# Editing a minibinder against a PTS EIIA domain

The target was a PTS EIIA type-2 domain-containing protein from Asticcacaulis, possibly a single domain of the full protein. Its binding site spanned helices, loops and a strand residue, mixing nonpolar side chains with serines and arginines.

Target sequence: MFLTDVLERNGVAGPVSANSKRHALQTVAELAERGLGIDSDIIFQGLLDREKLSSTGVGLGVAVPHATLKGLTRMHGVFVRLDTPIDFESIDDVPVDLIFALFAPEDAGSEHLRALAKVSRVLRQKPLRDALRKVDNADALYALLNQDHAQNTSAA

Starting minibinder, 90 residues: EEREIRRLARKIFRFLIENKDDYDDIEDRFEDKFEPDEFKGFDRSVIRQEFLDMVALLAGGDYRLLRRKILEFVRRVFRERRRRRRRRRR

Here is the predicted structure of the unmutated complex.
Amino acid sequence: MFLTDVLERNGVAGPVSANSKRHALQTVAELAERGLGIDSDIIFQGLLDREKLSSTGVGLGVAVPHATLKGLTRMHGVFVRLDTPIDFESIDDVPVDLIFALFAPEDAGSEHLRALAKVSRVLRQKPLRDALRKVDNADALYALLNQDHAQNTSAA
Amino acid sequence: EEREIRRLARKIFRFLIENKDDYDDIEDRFEDKFEPDEFKGFDRSVIRQEFLDMVALLAGGDYRLLRRKILEFVRRVFRERRRRRRRRRR
Repeated sequence: MFLTDVLERNGVAGPVSANSKRHALQTVAELAERGLGIDSDIIFQGLLDREKLSSTGVGLGVAVPHATLKGLTRMHGVFVRLDTPIDFESIDDVPVDLIFALFAPEDAGSEHLRALAKVSRVLRQKPLRDALRKVDNADALYALLNQDHAQNTSAA
Repeated sequence: EEREIRRLARKIFRFLIENKDDYDDIEDRFEDKFEPDEFKGFDRSVIRQEFLDMVALLAGGDYRLLRRKILEFVRRVFRERRRRRRRRRR
């Protein structure tokens, strides 16, 4: 249910080529700049500083990079599907091809936590991950992500 | 030290499981329960970022990965405790 609250069509890209975690985070930052108007170097540094603490790879080929950015008034997200999975140092050692990044205002509080939990719950659904890996364009990726996912979480 | 690491990790896991249905207050309760004793003097922004990662795994329902993440976090806490002790001895 609420991915569209943070995700716009221009924040979705894929398939995209990246050869490293650093390269993937740069791509995410460039995509985020389109919607935020914040210099991609600033966004990238925020993601990189966070990633240095520990990997944001949450398993099954999914990563949820996140950062707090000055100047934001609401949660913002972007999604990237890579054409080939990369080493992301994920907790399960599975290379990552599905990246949903989240950006939060400095004072987001529980809104940041709720958004992160929602994204993680949605992307743990295997049918969705499989579908995201099969399509070949960003419009199809956005359509898959732009669904009401609330009823799917009750299947667990 | 490994026993202490496993004990704290189990406490955190149990806390997260017991609070998994109340995401609005879980961060405040986590801070109240653990920061005075376990994380005193640590950079709060770092603790918050690690907590966000743990909640992501909790919400995804992969408790095996959640346990691994908690262990990674707790080992970092103990490593930082050792670094702080060495700085104070100087």

All structures and binding effects described here were inferred by computation, not observed in experiments.

The binder initially laid its third helix against target Leu113, Leu116 and Ala117, while its fourth helix reached target Ser54 and Ile91. Every edit was made in the binder, and each variant was built on and compared with the best design so far, called the template.

## The third helix and its neighbor

Changing alanine 59 to methionine put the first variant far behind in the prediction. Both side chains rested against target Ala117, so the contacts did not explain the drop, although limited room was a possibility.

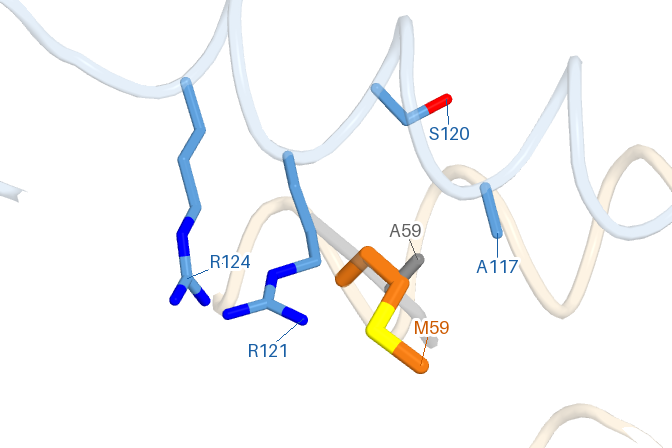
Alanine 59 to methionine near target Ala117, Ser120, Arg121 and Arg124, with the old side chain gray, the new one orange and target residues blue. Only one of the repeated predictions is pictured each time, with dashes for its possible hydrogen bonds; some don't hold up in repeat predictions, and the text doesn't count them.

Alanine 59 to leucine also came out far behind. The binder could no longer be placed reliably on the target. Together with the methionine result, this suggested that the spot facing target Ala117 suited a small side chain.

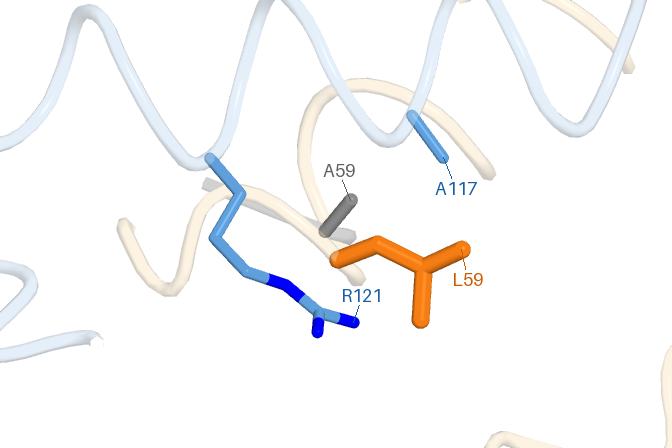
Alanine 59 to leucine beside target Ala117 and Arg121.

With serine 45 to lysine, the prediction stayed about level and the template was kept. Neither residue made lasting contact with the target.

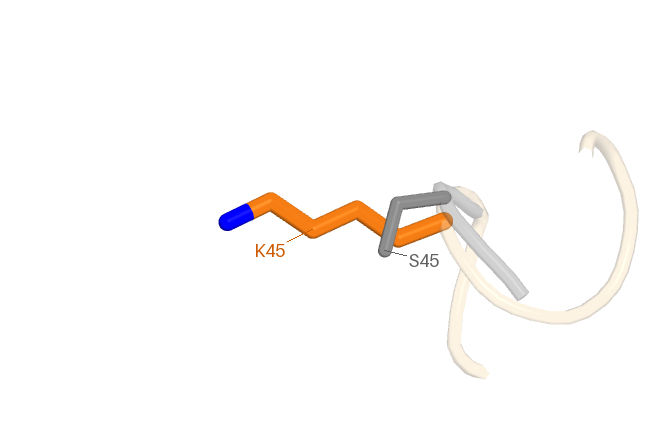
Serine 45 to lysine, with no target residue close enough to draw.

In the fourth helix, lysine 69 to glutamate fell far behind. Lysine had formed a hydrogen bond with target Ser54, whereas the variant gave no dependable binding arrangement. A shorter, negatively charged side chain may have been unable to replace lysine's long-reaching donor.

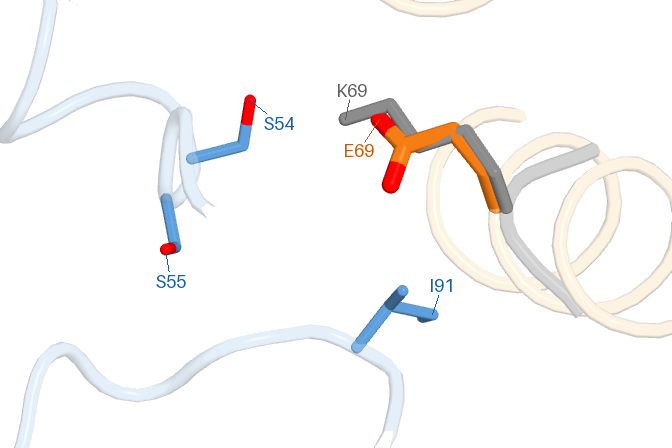
Lysine 69 to glutamate near target Ser54, Ser55 and Ile91.

The prediction placed glycine 60 to glutamate far behind the template. The backbone hydrogen bond to target Arg124 survived, and glutamate added packing against that arginine. These contacts left the loss unexplained, but showed that an opposite charge nearby did not guarantee a predicted gain.

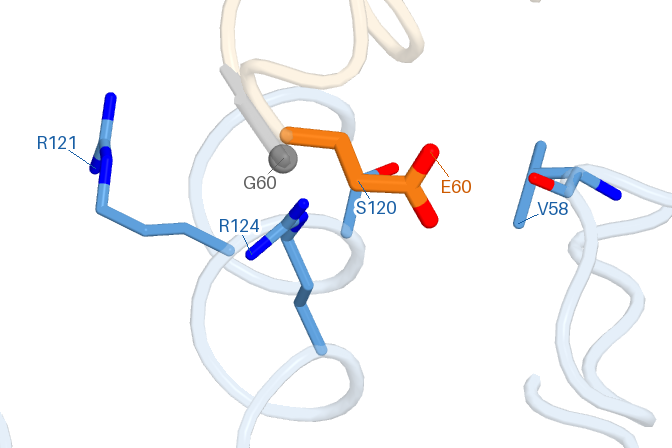
Glycine 60 to glutamate among target Val58, Ser120, Arg121 and Arg124.

## Around target Leu53 and Ser54

Valine 46 to aspartate came out ahead in the prediction and became the template. Valine had only grazed target Leu53, while aspartate settled against it. Binder Ala56 also exchanged its contact with target Leu116 for a backbone hydrogen bond to target Ser120. Since aspartate is no natural partner for leucine, a small shift of the helix may have mattered.

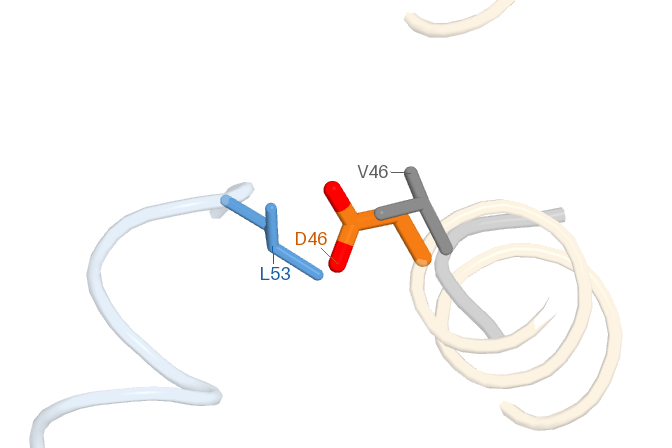
Valine 46 to aspartate beside target Leu53.

Glutamate 50 to tyrosine moved the design ahead again and was carried forward. A hydrogen bond to target Ser54 gave way to packing against both Leu53 and Ser54, a surface that plausibly suited a broad ring. Binder Lys69 also gained a hydrogen bond to the backbone of target Ser55, met target Ile91, and no longer sat near the like charge of target Arg50.

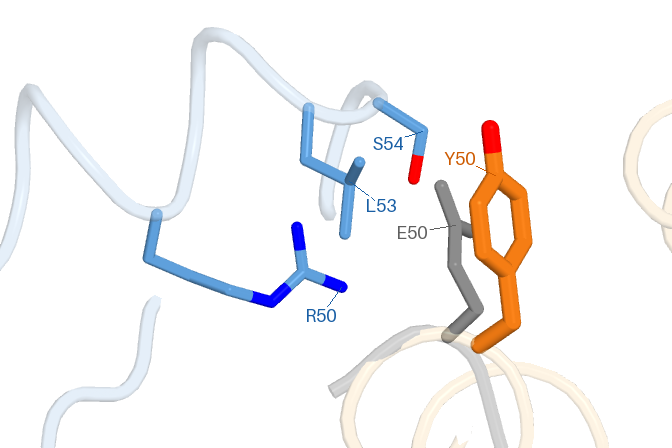
Glutamate 50 to tyrosine near target Arg50, Leu53 and Ser54.

A variant combining arginine 48 to phenylalanine, tyrosine 50 to phenylalanine and arginine 76 to tyrosine finished far behind. Binder Phe48 lay against target Gly109 and Leu113 in place of a hydrogen bond to the Gly109 backbone, and binder Tyr76 made fuller contact with target Leu53. However, position 50 let go of the target, binder Asp46 and Gln49 left Leu53, and Gln49 lost its hydrogen bond to target Arg50. That patch appeared to loosen, though no single edit could be blamed.

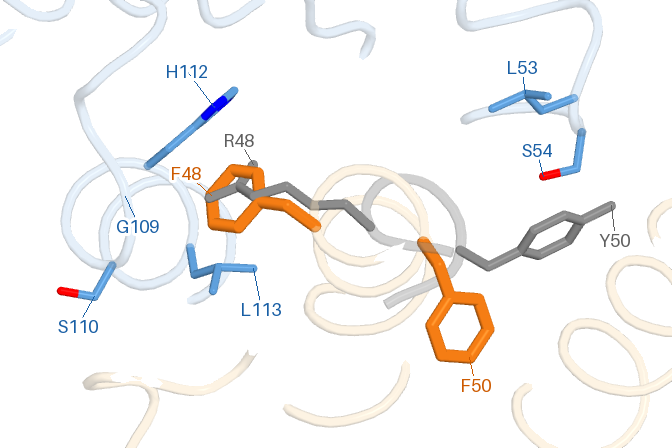
Arginine 48 and tyrosine 50, each changed to phenylalanine, with target Leu53, Ser54, Gly109 and Leu113.

## Between target Val58 and Leu113

Together, serine 45 to lysine, phenylalanine 51 to leucine and glycine 60 to methionine came out ahead, and all three entered the template. Binder Lys45 stayed clear of the target, and Leu51 only brushed target Leu113, where phenylalanine had rested. Binder Met60 lay against target Val58, Ser120 and Arg124, while the backbone hydrogen bond to Arg124 passed to binder Ala59.

Elsewhere, binder Glu72 gained a hydrogen bond to target Ser54, and binder Asp62 lost a salt bridge to target Arg124. A flexible nonpolar chain may have suited position 60 better than glutamate had, but methionine was never tested alone.

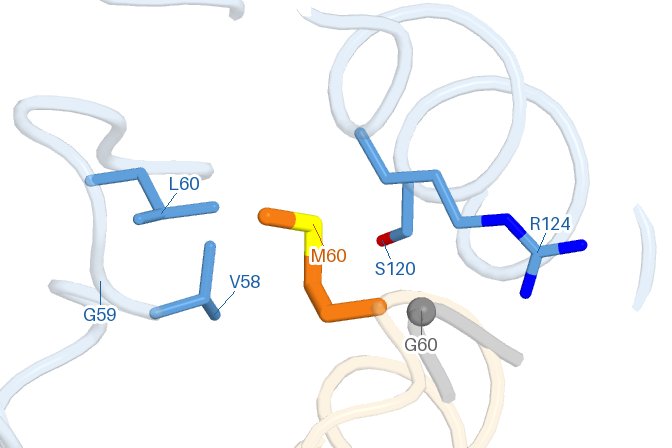
Glycine 60 to methionine among target Val58, Gly59, Leu60, Ser120 and Arg124.

Glutamine 49 to histidine, alanine 56 to isoleucine and valine 74 to alanine left the next variant behind in the prediction. Histidine kept glutamine's packing but not its hydrogen bond to target Arg50, and position 74 remained off the interface. Isoleucine reached target Val58 as well as Leu116, yet binder Leu52 lost touch with target His66 and His112. This variant alone could not separate the effects.

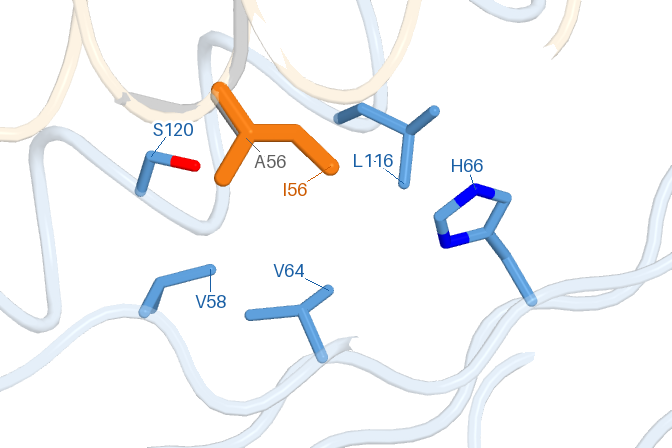
Alanine 56 to isoleucine near target Val58, Val64, His66 and Leu116.

On its own, glutamine 49 to histidine came out about even and was not adopted. Histidine stayed against target Arg50 and Leu53, and its backbone formed a hydrogen bond to Arg50. This pointed to the other edits as likelier causes of the preceding loss.

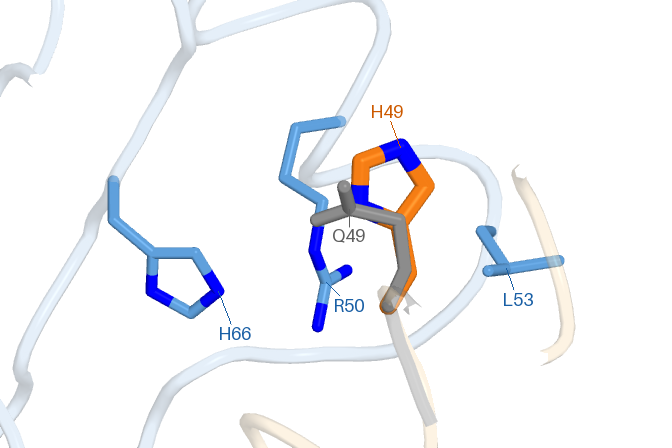
Glutamine 49 to histidine with target Arg50, Leu53 and His66.

The combination of alanine 56 to proline, methionine 60 to glutamate and lysine 69 to proline landed far behind. The original residues had engaged target Leu116, Arg124 and Ser54, among others, but the variant had no trustworthy placement. Prolines probably disturbed both helices, and glutamate at position 60 had already fared poorly.

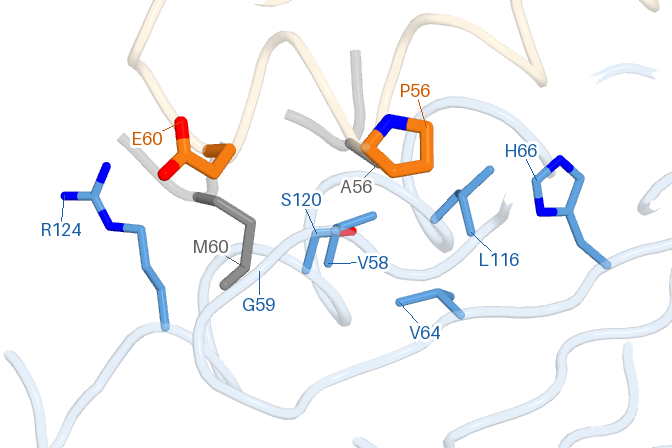
Alanine 56 to proline and methionine 60 to glutamate near target Val58, Leu116, Ser120 and Arg124.

Leucine 51 to tyrosine ran level with the template, which was retained. The ring made fuller contact with target Leu113, as did binder Tyr23, but Tyr23 lost its hydrogen bond to target Arg121. The gains and the loss may have offset each other.

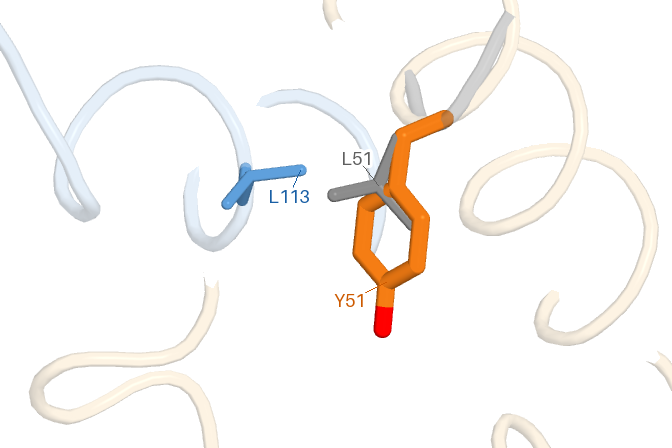
Leucine 51 to tyrosine beside target Leu113.

A variant carrying glutamate 1 to methionine, alanine 56 to isoleucine and arginine 68 to lysine came out behind. Position 1 stayed away from the target, and lysine preserved arginine's packing and hydrogen bond at target Ile91. Binder Ile56 again reached target Val58, while binder Leu52 again parted from target His66 and His112.

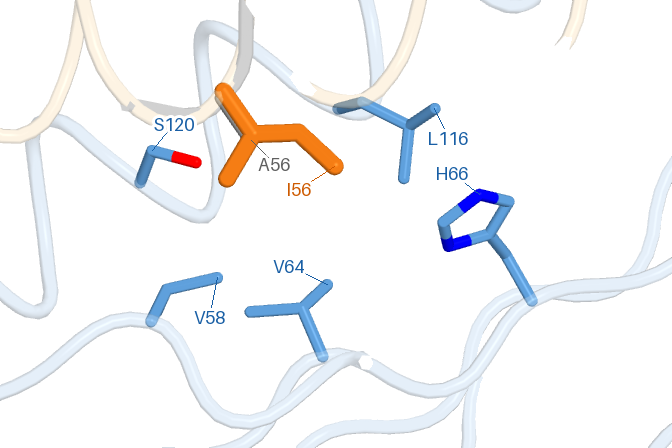
Alanine 56 to isoleucine among target Val58, His66, Leu116 and Ser120.

Alanine 56 to isoleucine alone also fell behind in the prediction, showing that this edit was enough to cause a loss. Despite its added contact with target Val58, binder Leu52 left the target histidines and binder Asp21 lost its salt bridge to target Arg121. The bulkier, branched side chain probably wedged the helix out of its seat.

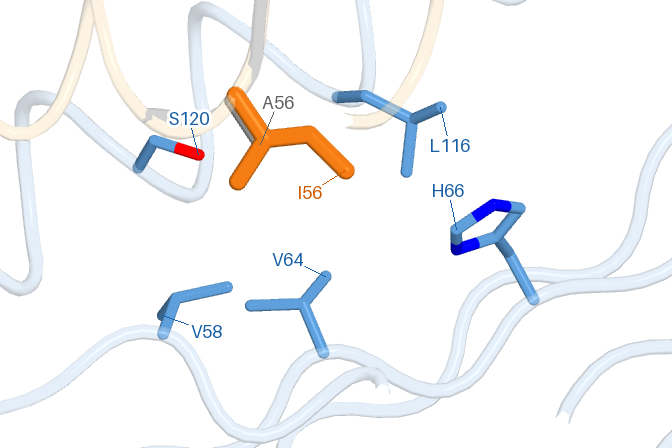
Alanine 56 to isoleucine with target Val58, Val64, His66, Leu116 and Ser120.

## The target's arginines and the edges of the site

The prediction put aspartate 21 to glycine, aspartate 53 to alanine and alanine 56 to isoleucine, made together, behind the template. Salt bridges to target Arg121 and Arg50 disappeared, and binder Leu52 lost the same histidine contacts. Because isoleucine was costly by itself, the value of those bridges remained uncertain.

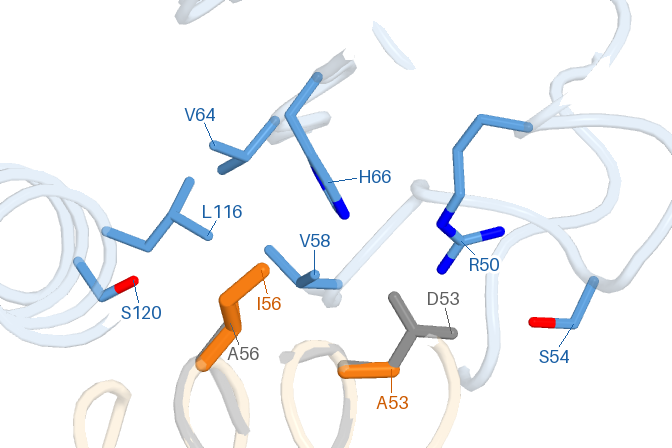
Alanine 56 to isoleucine and aspartate 53 to alanine near target Arg50, Ser54, Val58 and Leu116.

Arginine 48 to phenylalanine, arginine 68 to lysine and arginine 76 to phenylalanine produced a rough tie and were not kept. Binder Phe48 again traded a hydrogen bond for packing at target Gly109 and Leu113, binder Lys68 held on to target Ile91, and position 76 lost its faint contact with target Leu53. Since Phe48 was tolerated here, the earlier large loss in its company more likely involved the binder's Phe50 or Tyr76, though the template had since changed.

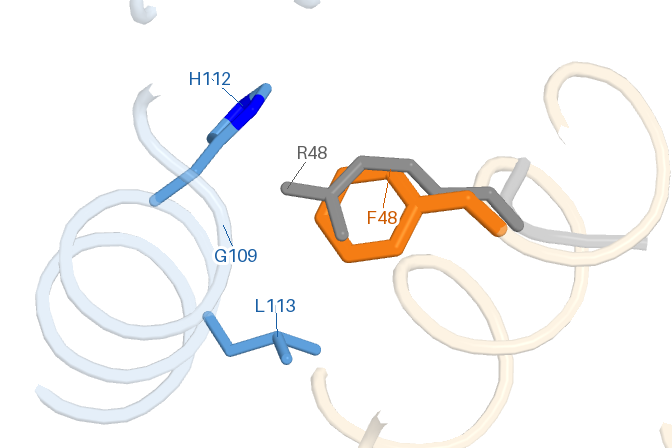
Arginine 48 to phenylalanine beside target Gly109, His112 and Leu113.

Changing aspartate 21 to tryptophan left the prediction about level, so the template stood. The salt bridge to target Arg121 was replaced by ring contacts with target Arg121 and Ser154, apparently an even exchange.

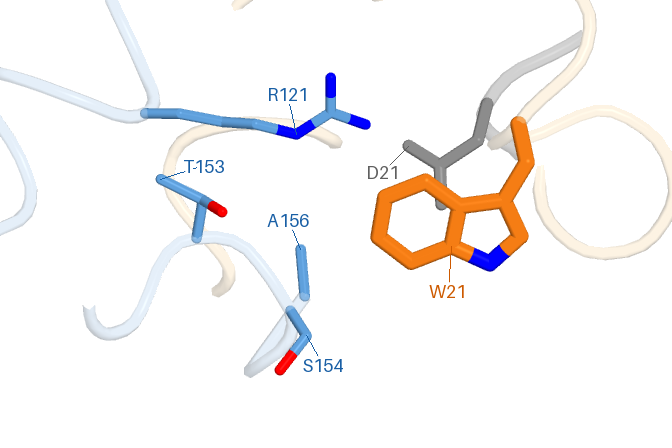
Aspartate 21 to tryptophan near target Arg121, Thr153, Ser154 and Ala156.

## The whole interface

The best design carried serine 45 to lysine, valine 46 to aspartate, glutamate 50 to tyrosine, phenylalanine 51 to leucine and glycine 60 to methionine. It came out far ahead of the start in the prediction, with a confidently modelled interface.

Final sequence: EEREIRRLARKIFRFLIENKDDYDDIEDRFEDKFEPDEFKGFDRKDIRQYLLDMVALLAMGDYRLLRRKILEFVRRVFRERRRRRRRRRR

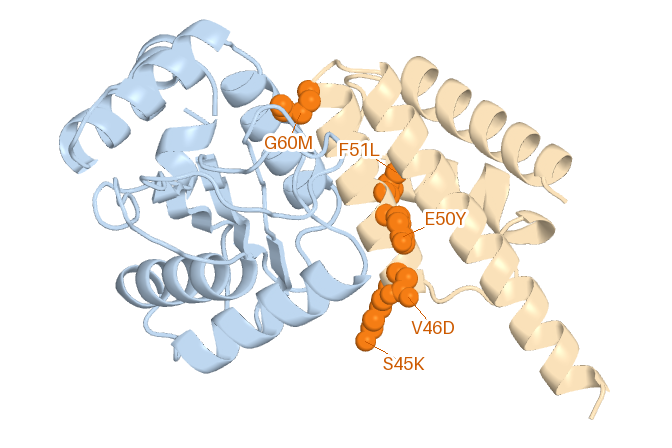
The final complex, with the target pale blue, the binder pale orange and side chains that differ from the start as orange spheres.

The predictions favored a nonpolar face on the binder's third helix, with Leu52, Val55 and Leu57 beside small alanines at 56 and 59, which faced target Leu116 and Ala117. They preferred binder Asp46 and Tyr50 against target Leu53, and binder Lys69 as a hydrogen bond donor to target Ser54 and Ser55. Methionine at binder position 60 belonged to a favored combination. Binder Asp21, Asp24 and Asp53 paired with target arginines, although none was shown to be essential.

Binder positions 21, 45, 48, 49, 51 and 68 tolerated some change. The predictions argued against bulk at 56 or 59, glutamate at 60 or 69, and probably proline within the contacting helices. They also disfavored gaining a local contact at the cost of binder Leu52's fit against target His66 and His112.